# Side-chain swaps in a nanobody against the immunity protein Imm1

A tryptophan on a β-strand of the bacterial immunity protein Imm1 marks the site considered here, which combines aromatic and other nonpolar side chains with several acidic ones. Every structure and binding outcome described below is computed, not measured.

Target sequence: MVHMSAPDDKFREVWVEAPEGQSLCALINGDVGWLMYLRESGDAGFSSRNPDYDGDPKATVEYCLSNGQRDEYPRLWALPVSTVERAVEFFRAKHAPPPFITWHNDSGDGTNIPPMD

Starting nanobody: QVQLVESGGGLVQAGGSLRLSCAASGRTFSIKAMGWFRRAPGKEREFVATIRGFNGRPFYTDSVKGRFTISRDHAKNTVSLQMNSLRPEDTAVYYCAASRRYLLNTEPEFYDYWGQGTRVTVSA

Modelled complex:
Amino acid sequence: MVHMSAPDDKFREVWVEAPEGQSLCALINGDVGWLMYLRESGDAGFSSRNPDYDGDPKATVEYCLSNGQRDEYPRLWALPVSTVERAVEFFRAKHAPPPFITWHNDSGDGTNIPPMD
Amino acid sequence: QVQLVESGGGLVQAGGSLRLSCAASGRTFSIKAMGWFRRAPGKEREFVATIRGFNGRPFYTDSVKGRFTISRDHAKNTVSLQMNSLRPEDTAVYYCAASRRYLLNTEPEFYDYWGQGTRVTVSA
């Protein structure tokens, strides 16, 4: 077995898919993370918010996806990593959106225009 | 209901440049990210570049880094792709795409709206 051990493995991207079609994604940067819940393939979904955050409303958190993509999200959306991990465990067990997360509905009013395939 | 319309494609010799443009209309406030994909003859669509509405951070596939630049004009609801140092392997139909979600990766399934495409041919 050959492993690459990186000192800055603080970035994690976790996907969990339920057999019923819903899925949960977690992005983690060290001590904080962010969640997205999808009801089915193609869903715009729900993303987590942190109503307990009382810091700078303009602060951001960077996440790095497994493909190297880097994005900044508002810090006020970021949850403690222990909460994110608990949400992932809940979803693995229940296949439902974790009830202790504050969810924002990201679904818009737009009509999906099918891809060109 | 978002419509995306690409323009700026054409025939160019290797080493040349083209600038693609994509205009978004309709309910554009729901768009969180825009990007470009391409499809070479007989191939599947591949990711080229994306830019997010929040902070406008671009991301590129490795084969175009340093040659292509994506930019977004929020006032005009447009995204552009400046393509420099073009190579024959860049020949493809280029598609503008947009996403309602805060995009987590570069897979086509994460993009909700698609343009009709604009053809780029790079001759040797």

Numbering runs sequentially along each chain and follows no antibody scheme. Each design alters the reference, the best binder so far, and its swaps are carried forward only if it becomes the new reference.

## Arg27Tyr and Asn55Arg

The predicted effect of Arg27Tyr with Asn55Arg is neutral, and the reference stands. Binder position 27, in CDR1, makes no lasting contact with either side chain. In CDR2, Asn55 hydrogen-bonds to target Glu72, whereas Arg55 forms a salt bridge with it, rests against target Thr60 and hydrogen-bonds to the backbone of target Lys58. The pose shifts and some neighboring packing is lost, which may offset these gains.

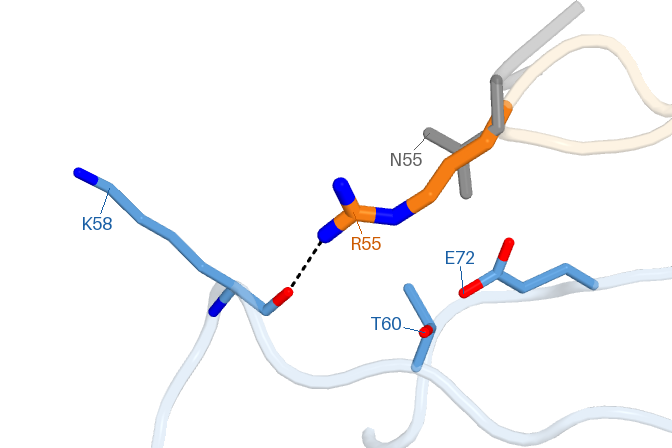
Asn55Arg, with the old side chain in gray, the new one in orange and target Lys58, Thr60 and Glu72 in blue. Dashes in these pictures mark polar contacts in a single prediction; some don't hold up in repeat predictions, and the text doesn't count them.

## Ser30Asp and Arg101Phe

With Ser30Asp and Arg101Phe, the design is expected to be a much weaker binder. Binder Ser30 has no stable partner, but Arg101, in CDR3, lies against target Met36 and hydrogen-bonds to the backbone of target Asp43. A phenyl ring cannot donate that bond, a possible cause, although the new complex is too uncertain to inspect.

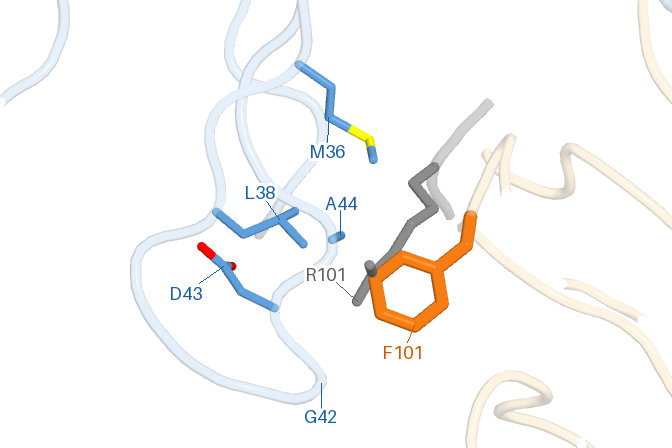
Arg101Phe near target Met36, Asp43 and Ala44.

## Phe59Leu and Arg100Asn

Phe59Leu and Arg100Asn together are predicted to destabilize the complex. In the reference, binder Phe59 covers target Asn67, Gly68 and Gln69, while binder Arg100 leans on target Ala44. No reliable placement emerges for this design, but both replacements are smaller and may lose packing.

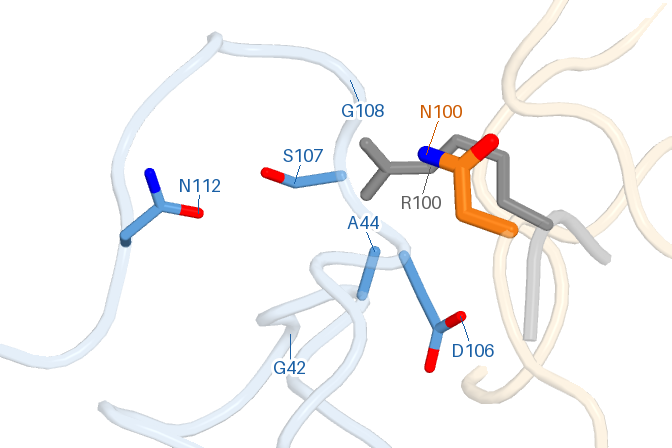
Arg100Asn near target Gly42, Ala44 and Asp106.

## Leu103Gly and Asn105Ser

Pairing Leu103Gly with Asn105Ser has a negative predicted effect. Both original residues only graze the target around its Gln69, and the new pose is uncertain, so the contacts explain little. Glycine may make CDR3 too flexible.

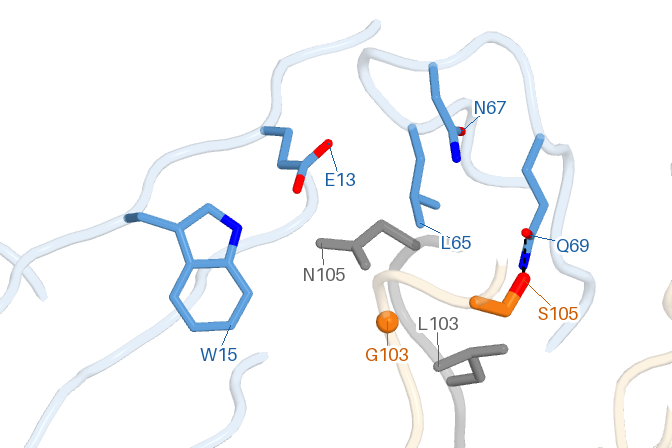
Leu103Gly and Asn105Ser near target Trp15, Leu65, Asn67 and Gln69.

## Arg52Thr and Arg101Leu

The design bearing Arg52Thr and Arg101Leu is expected to be a weaker binder. Its geometry is unresolved, but threonine cannot reproduce the salt bridge from binder Arg52 to target Asp71, nor can a leucine side chain hydrogen-bond to the backbone of target Asp43. Either loss could be responsible.

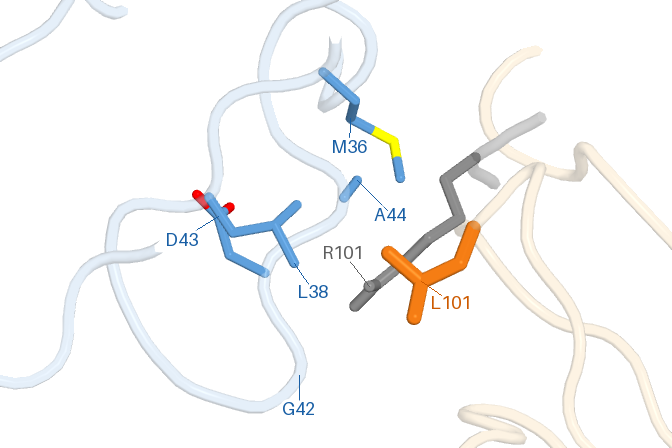
Arg101Leu near target Met36, Gly42 and Asp43.

## Arg52Lys and Tyr102Arg

Arg52Lys and Tyr102Arg are predicted to stabilize the complex, and this design becomes the reference. Binder Lys52 keeps the salt bridge to target Asp71. Like the tyrosine before it, binder Arg102 lies against target Trp34, Tyr73 and Trp77, but it adds a salt bridge to target Asp106. Arginine's flat, charged end suits aromatic rings and carboxylates alike, which plausibly outweighs repulsion from nearby target Arg49, though neither swap is tested alone.

The pose also shifts. Binder Leu103 takes over from Leu104 on the hydrophobic patch of target Trp15, Cys25, Leu27, Trp34 and Met36. Binder Arg101 loses its backbone hydrogen bond and settles against target Gly42.

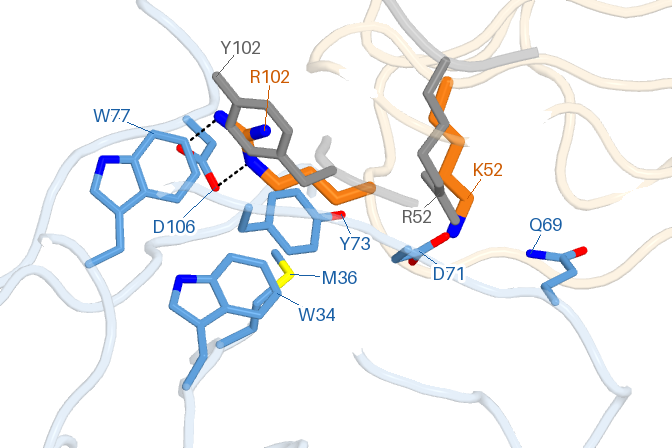
Tyr102Arg and Arg52Lys with target Trp34, Asp71, Tyr73, Trp77 and Asp106.

## Lys52Asn and Arg102Pro

For Lys52Asn with Arg102Pro, the predicted effect is strongly negative. The swaps remove the charges that pair with target Asp71 and Asp106, and no dependable pose remains. Proline probably also forfeits packing against the target's aromatic rings and may distort CDR3.

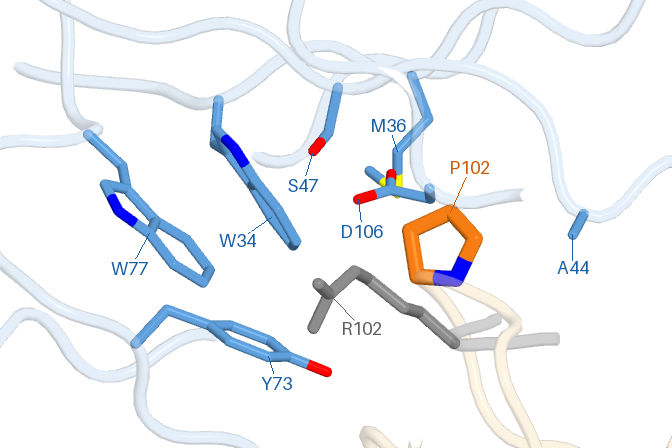
Arg102Pro near target Trp34, Tyr73, Trp77 and Asp106.

## Phe54Lys and Asn55Arg

Phe54Lys and Asn55Arg are predicted to destabilize the complex greatly. In the reference, binder Phe54 rests on target Glu72, Tyr73 and Pro74, and binder Asn55 touches the same glutamate. The new contacts are unclear, but since Arg55 is tolerated in an earlier design, loss of the aromatic ring is the likelier cause.

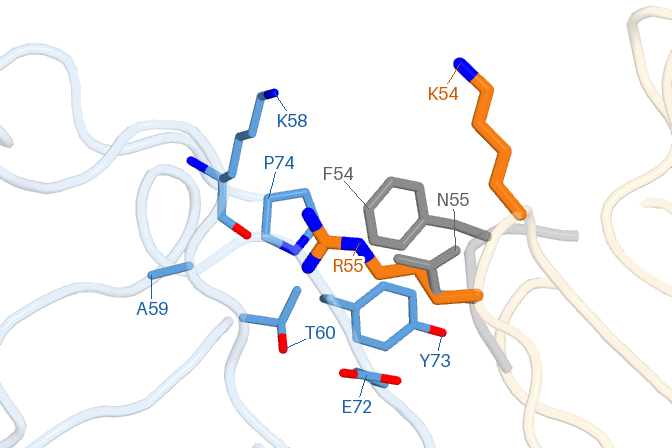
Phe54Lys and Asn55Arg, overlaid on the reference pose, with target Glu72, Tyr73 and Pro74.

## Lys52Glu and Leu103Asp

A much weaker binder is expected from Lys52Glu and Leu103Asp. The design cannot be placed reliably, but the reference suggests two penalties. Binder Glu52 would face the like charge of target Asp71, and binder Asp103 would bury a carboxylate against target Trp15, Trp34 and Met36.

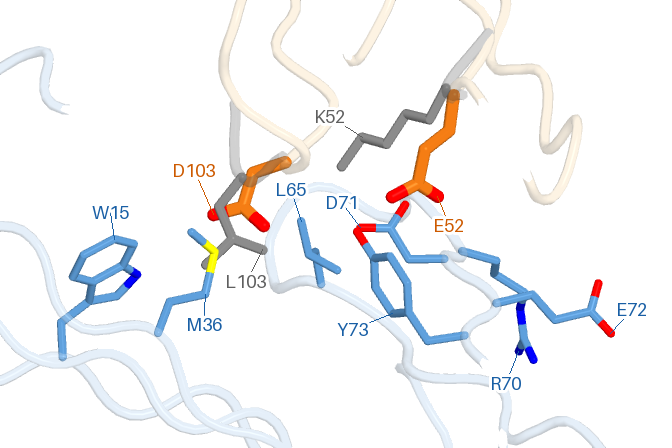
Leu103Asp and Lys52Glu, overlaid on the reference pose, with target Trp15, Met36 and Asp71.

## Asn55Arg and Thr106Asp

Combining Asn55Arg with Thr106Asp has a strongly negative predicted effect. Binder Asn55 contacts target Glu72, and binder Thr106 only brushes target Asn67 and Gln69. With no trustworthy new pose, these modest contacts leave the result unexplained. The earlier tolerance of Arg55 casts suspicion on Asp106 in the binder, although the reference has since changed.

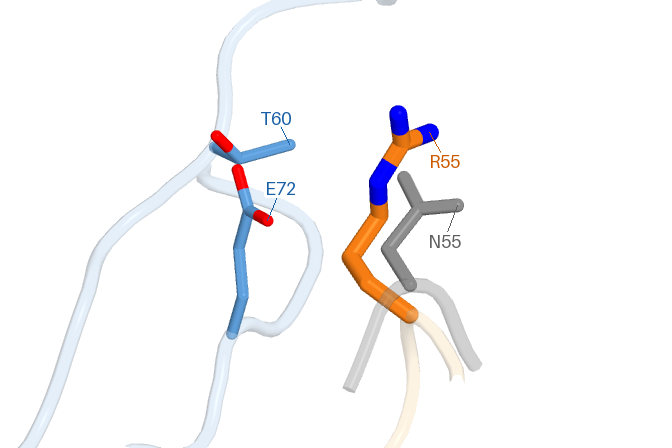
Asn55Arg, overlaid on the reference pose, with target Thr60 and Glu72.

## Phe59Arg and Leu104Gly

Phe59Arg with Leu104Gly is predicted to destabilize the complex severely. Binder Phe59 lies over target Gly68 and Gln69, and the backbone of binder Leu104 hydrogen-bonds to that glutamine. The new arrangement is uncertain. Arginine may fit this surface less well than a ring, and glycine may loosen the bonded backbone.

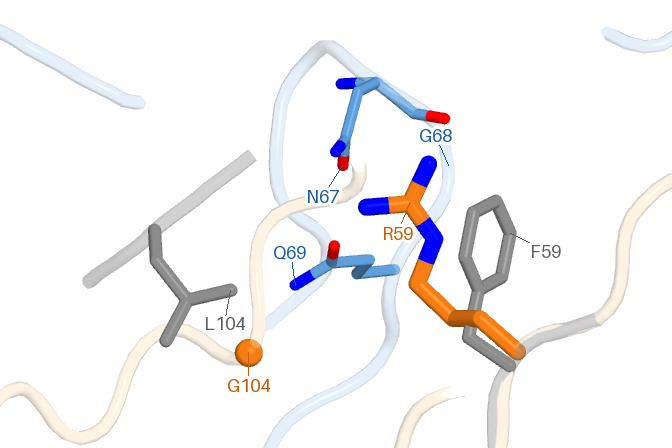
Phe59Arg and Leu104Gly, overlaid on the reference pose, with target Asn67, Gly68 and Gln69.

## Gly53Leu and Asn55Gly

With Gly53Leu and Asn55Gly, the design is expected to be a stronger binder and becomes the reference. Binder position 53 has no persistent contact before or after, and Gly55 gives up most of the packing against target Glu72. Elsewhere, binder Arg57 gains packing against target Glu62 and the backbone of binder Arg102 hydrogen-bonds to target Tyr73, while binder Lys52 loses packing against target Asp71. The benefit seems indirect, perhaps arising from a reshaped CDR2.

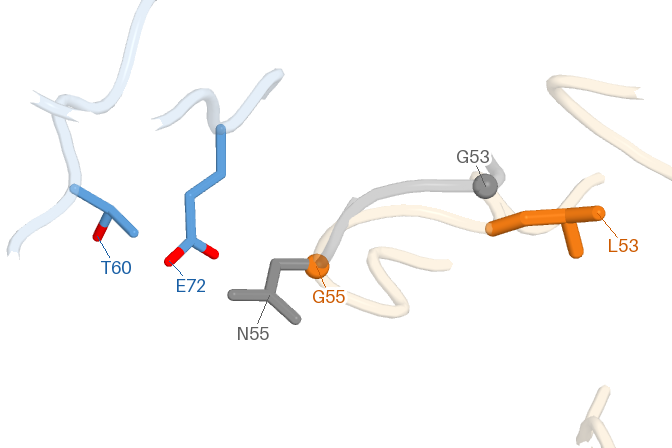
Asn55Gly and Gly53Leu with target Thr60 and Glu72.

## Gly56Asp and Asn105Gly

The predicted effect of Gly56Asp and Asn105Gly is positive, so both enter the reference. Binder position 56 still has no steady partner, and position 105 still only skims target Asn67 and Gln69. Binder Lys52 gains a hydrogen bond to target Gln69, binder Arg102 trades its backbone bond for packing against target Met36, and binder Leu103 loses contact with target Leu27. The swapped residues' own contacts do not explain the gain, which may reflect small loop adjustments.

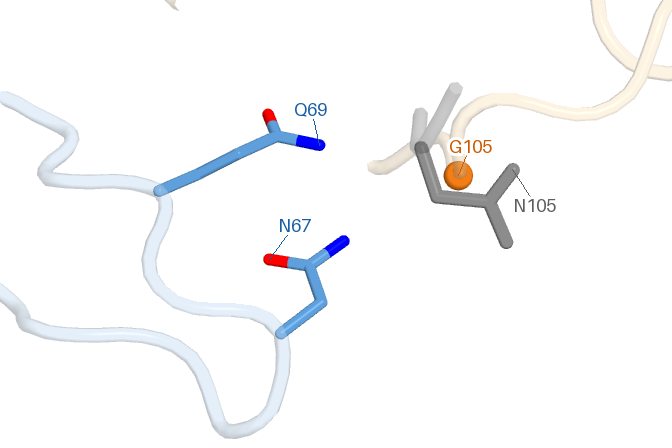
Asn105Gly near target Asn67 and Gln69.

## Lys52Arg and Gly105Ser

Lys52Arg and Gly105Ser are expected to give a much weaker binder. Binder Lys52 engages target Gln69 and Asp71, whereas the new contacts cannot be assigned. Arginine pairs with that aspartate in the starting design, so it is not inherently unsuitable. The altered loops may accommodate it poorly, or may depend on glycine at 105.

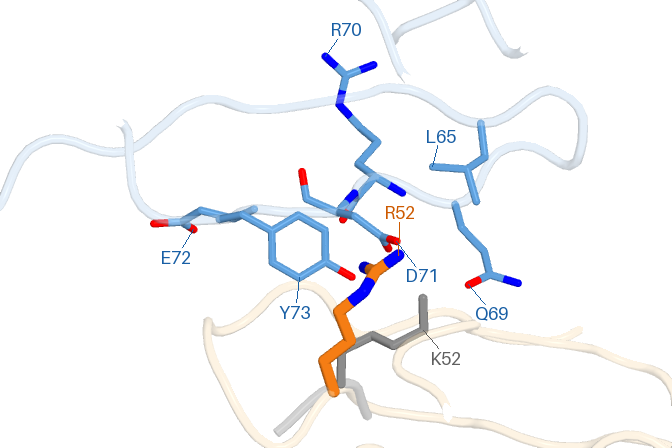
Lys52Arg, overlaid on the reference pose, with target Gln69 and Asp71.

## Gly55Asn and Thr106Asp

Gly55Asn and Thr106Asp are predicted to destabilize the complex markedly. Binder Gly55 scarcely reaches target Glu72, binder Thr106 has no lasting contact and the new pose is unreliable, so contacts offer no explanation. Both designs containing Thr106Asp fare badly, which implicates that swap without isolating it.

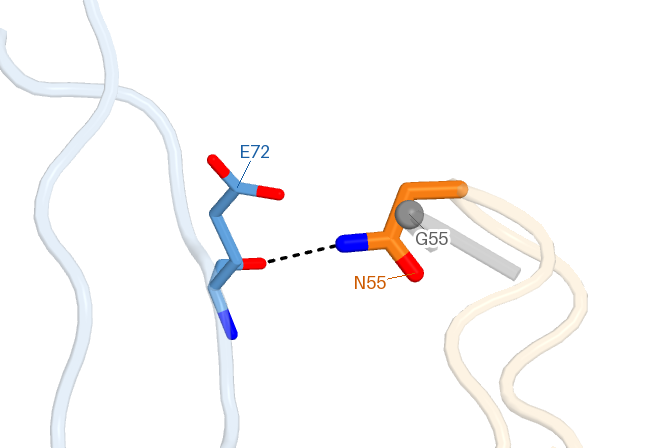
Gly55Asn beside target Glu72.

## Ser30Asn and Lys32Tyr

Ser30Asn with Lys32Tyr has a strongly negative predicted effect. Binder Asn30 turns a glancing contact with target Ser107 into a hydrogen bond to its backbone. Binder Tyr32, like Lys32, rests on target Asp106 and bonds to its backbone. Binder Arg102 regains its backbone bond to target Tyr73, while binder Lys52 loses its bond to target Gln69. These exchanges hardly account for so large a penalty, though removing a positive charge near target Asp106 may contribute.

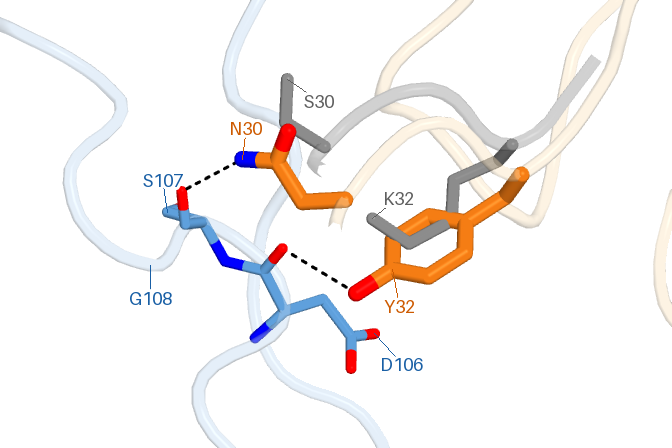
Lys32Tyr and Ser30Asn with target Asp106, Ser107 and Gly108.

## What Imm1 wants from a binder

The best design carries Arg52Lys, Gly53Leu, Asn55Gly, Gly56Asp, Tyr102Arg and Asn105Gly, and is expected to be a much stronger binder than the starting nanobody.

Final sequence: QVQLVESGGGLVQAGGSLRLSCAASGRTFSIKAMGWFRRAPGKEREFVATIKLFGDRPFYTDSVKGRFTISRDHAKNTVSLQMNSLRPEDTAVYYCAASRRRLLGTEPEFYDYWGQGTRVTVSA

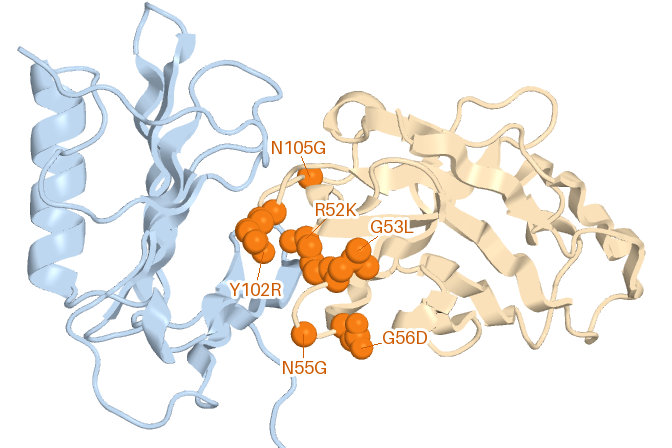
The final complex, with the target in pale blue, the binder in pale orange and side chains that differ from the start as orange spheres.

The predictions favor positive side chains facing the target's acids: binder Lys52 at target Asp71, binder Arg57 at target Glu62 and Glu72, and binder Lys32 and Arg102 at target Asp106. Arginine seems especially apt at 102, where it also lies against target Trp34, Tyr73 and Trp77. They also favor nonpolar packing, with binder Leu103 on the patch around target Trp15 and Trp34 and phenylalanines at binder positions 54 and 59. Glycine is favored at the peripheral positions 55 and 105, at least alongside Leu53 and Asp56.

Because the swaps come in pairs, warnings about single positions remain inferences. Within that limit, the predictions disfavor binders that lose the positive charge at 32, 52 or 101, give up the rings at 54 or 59, place proline at 102, or introduce aspartate at 103 or 106.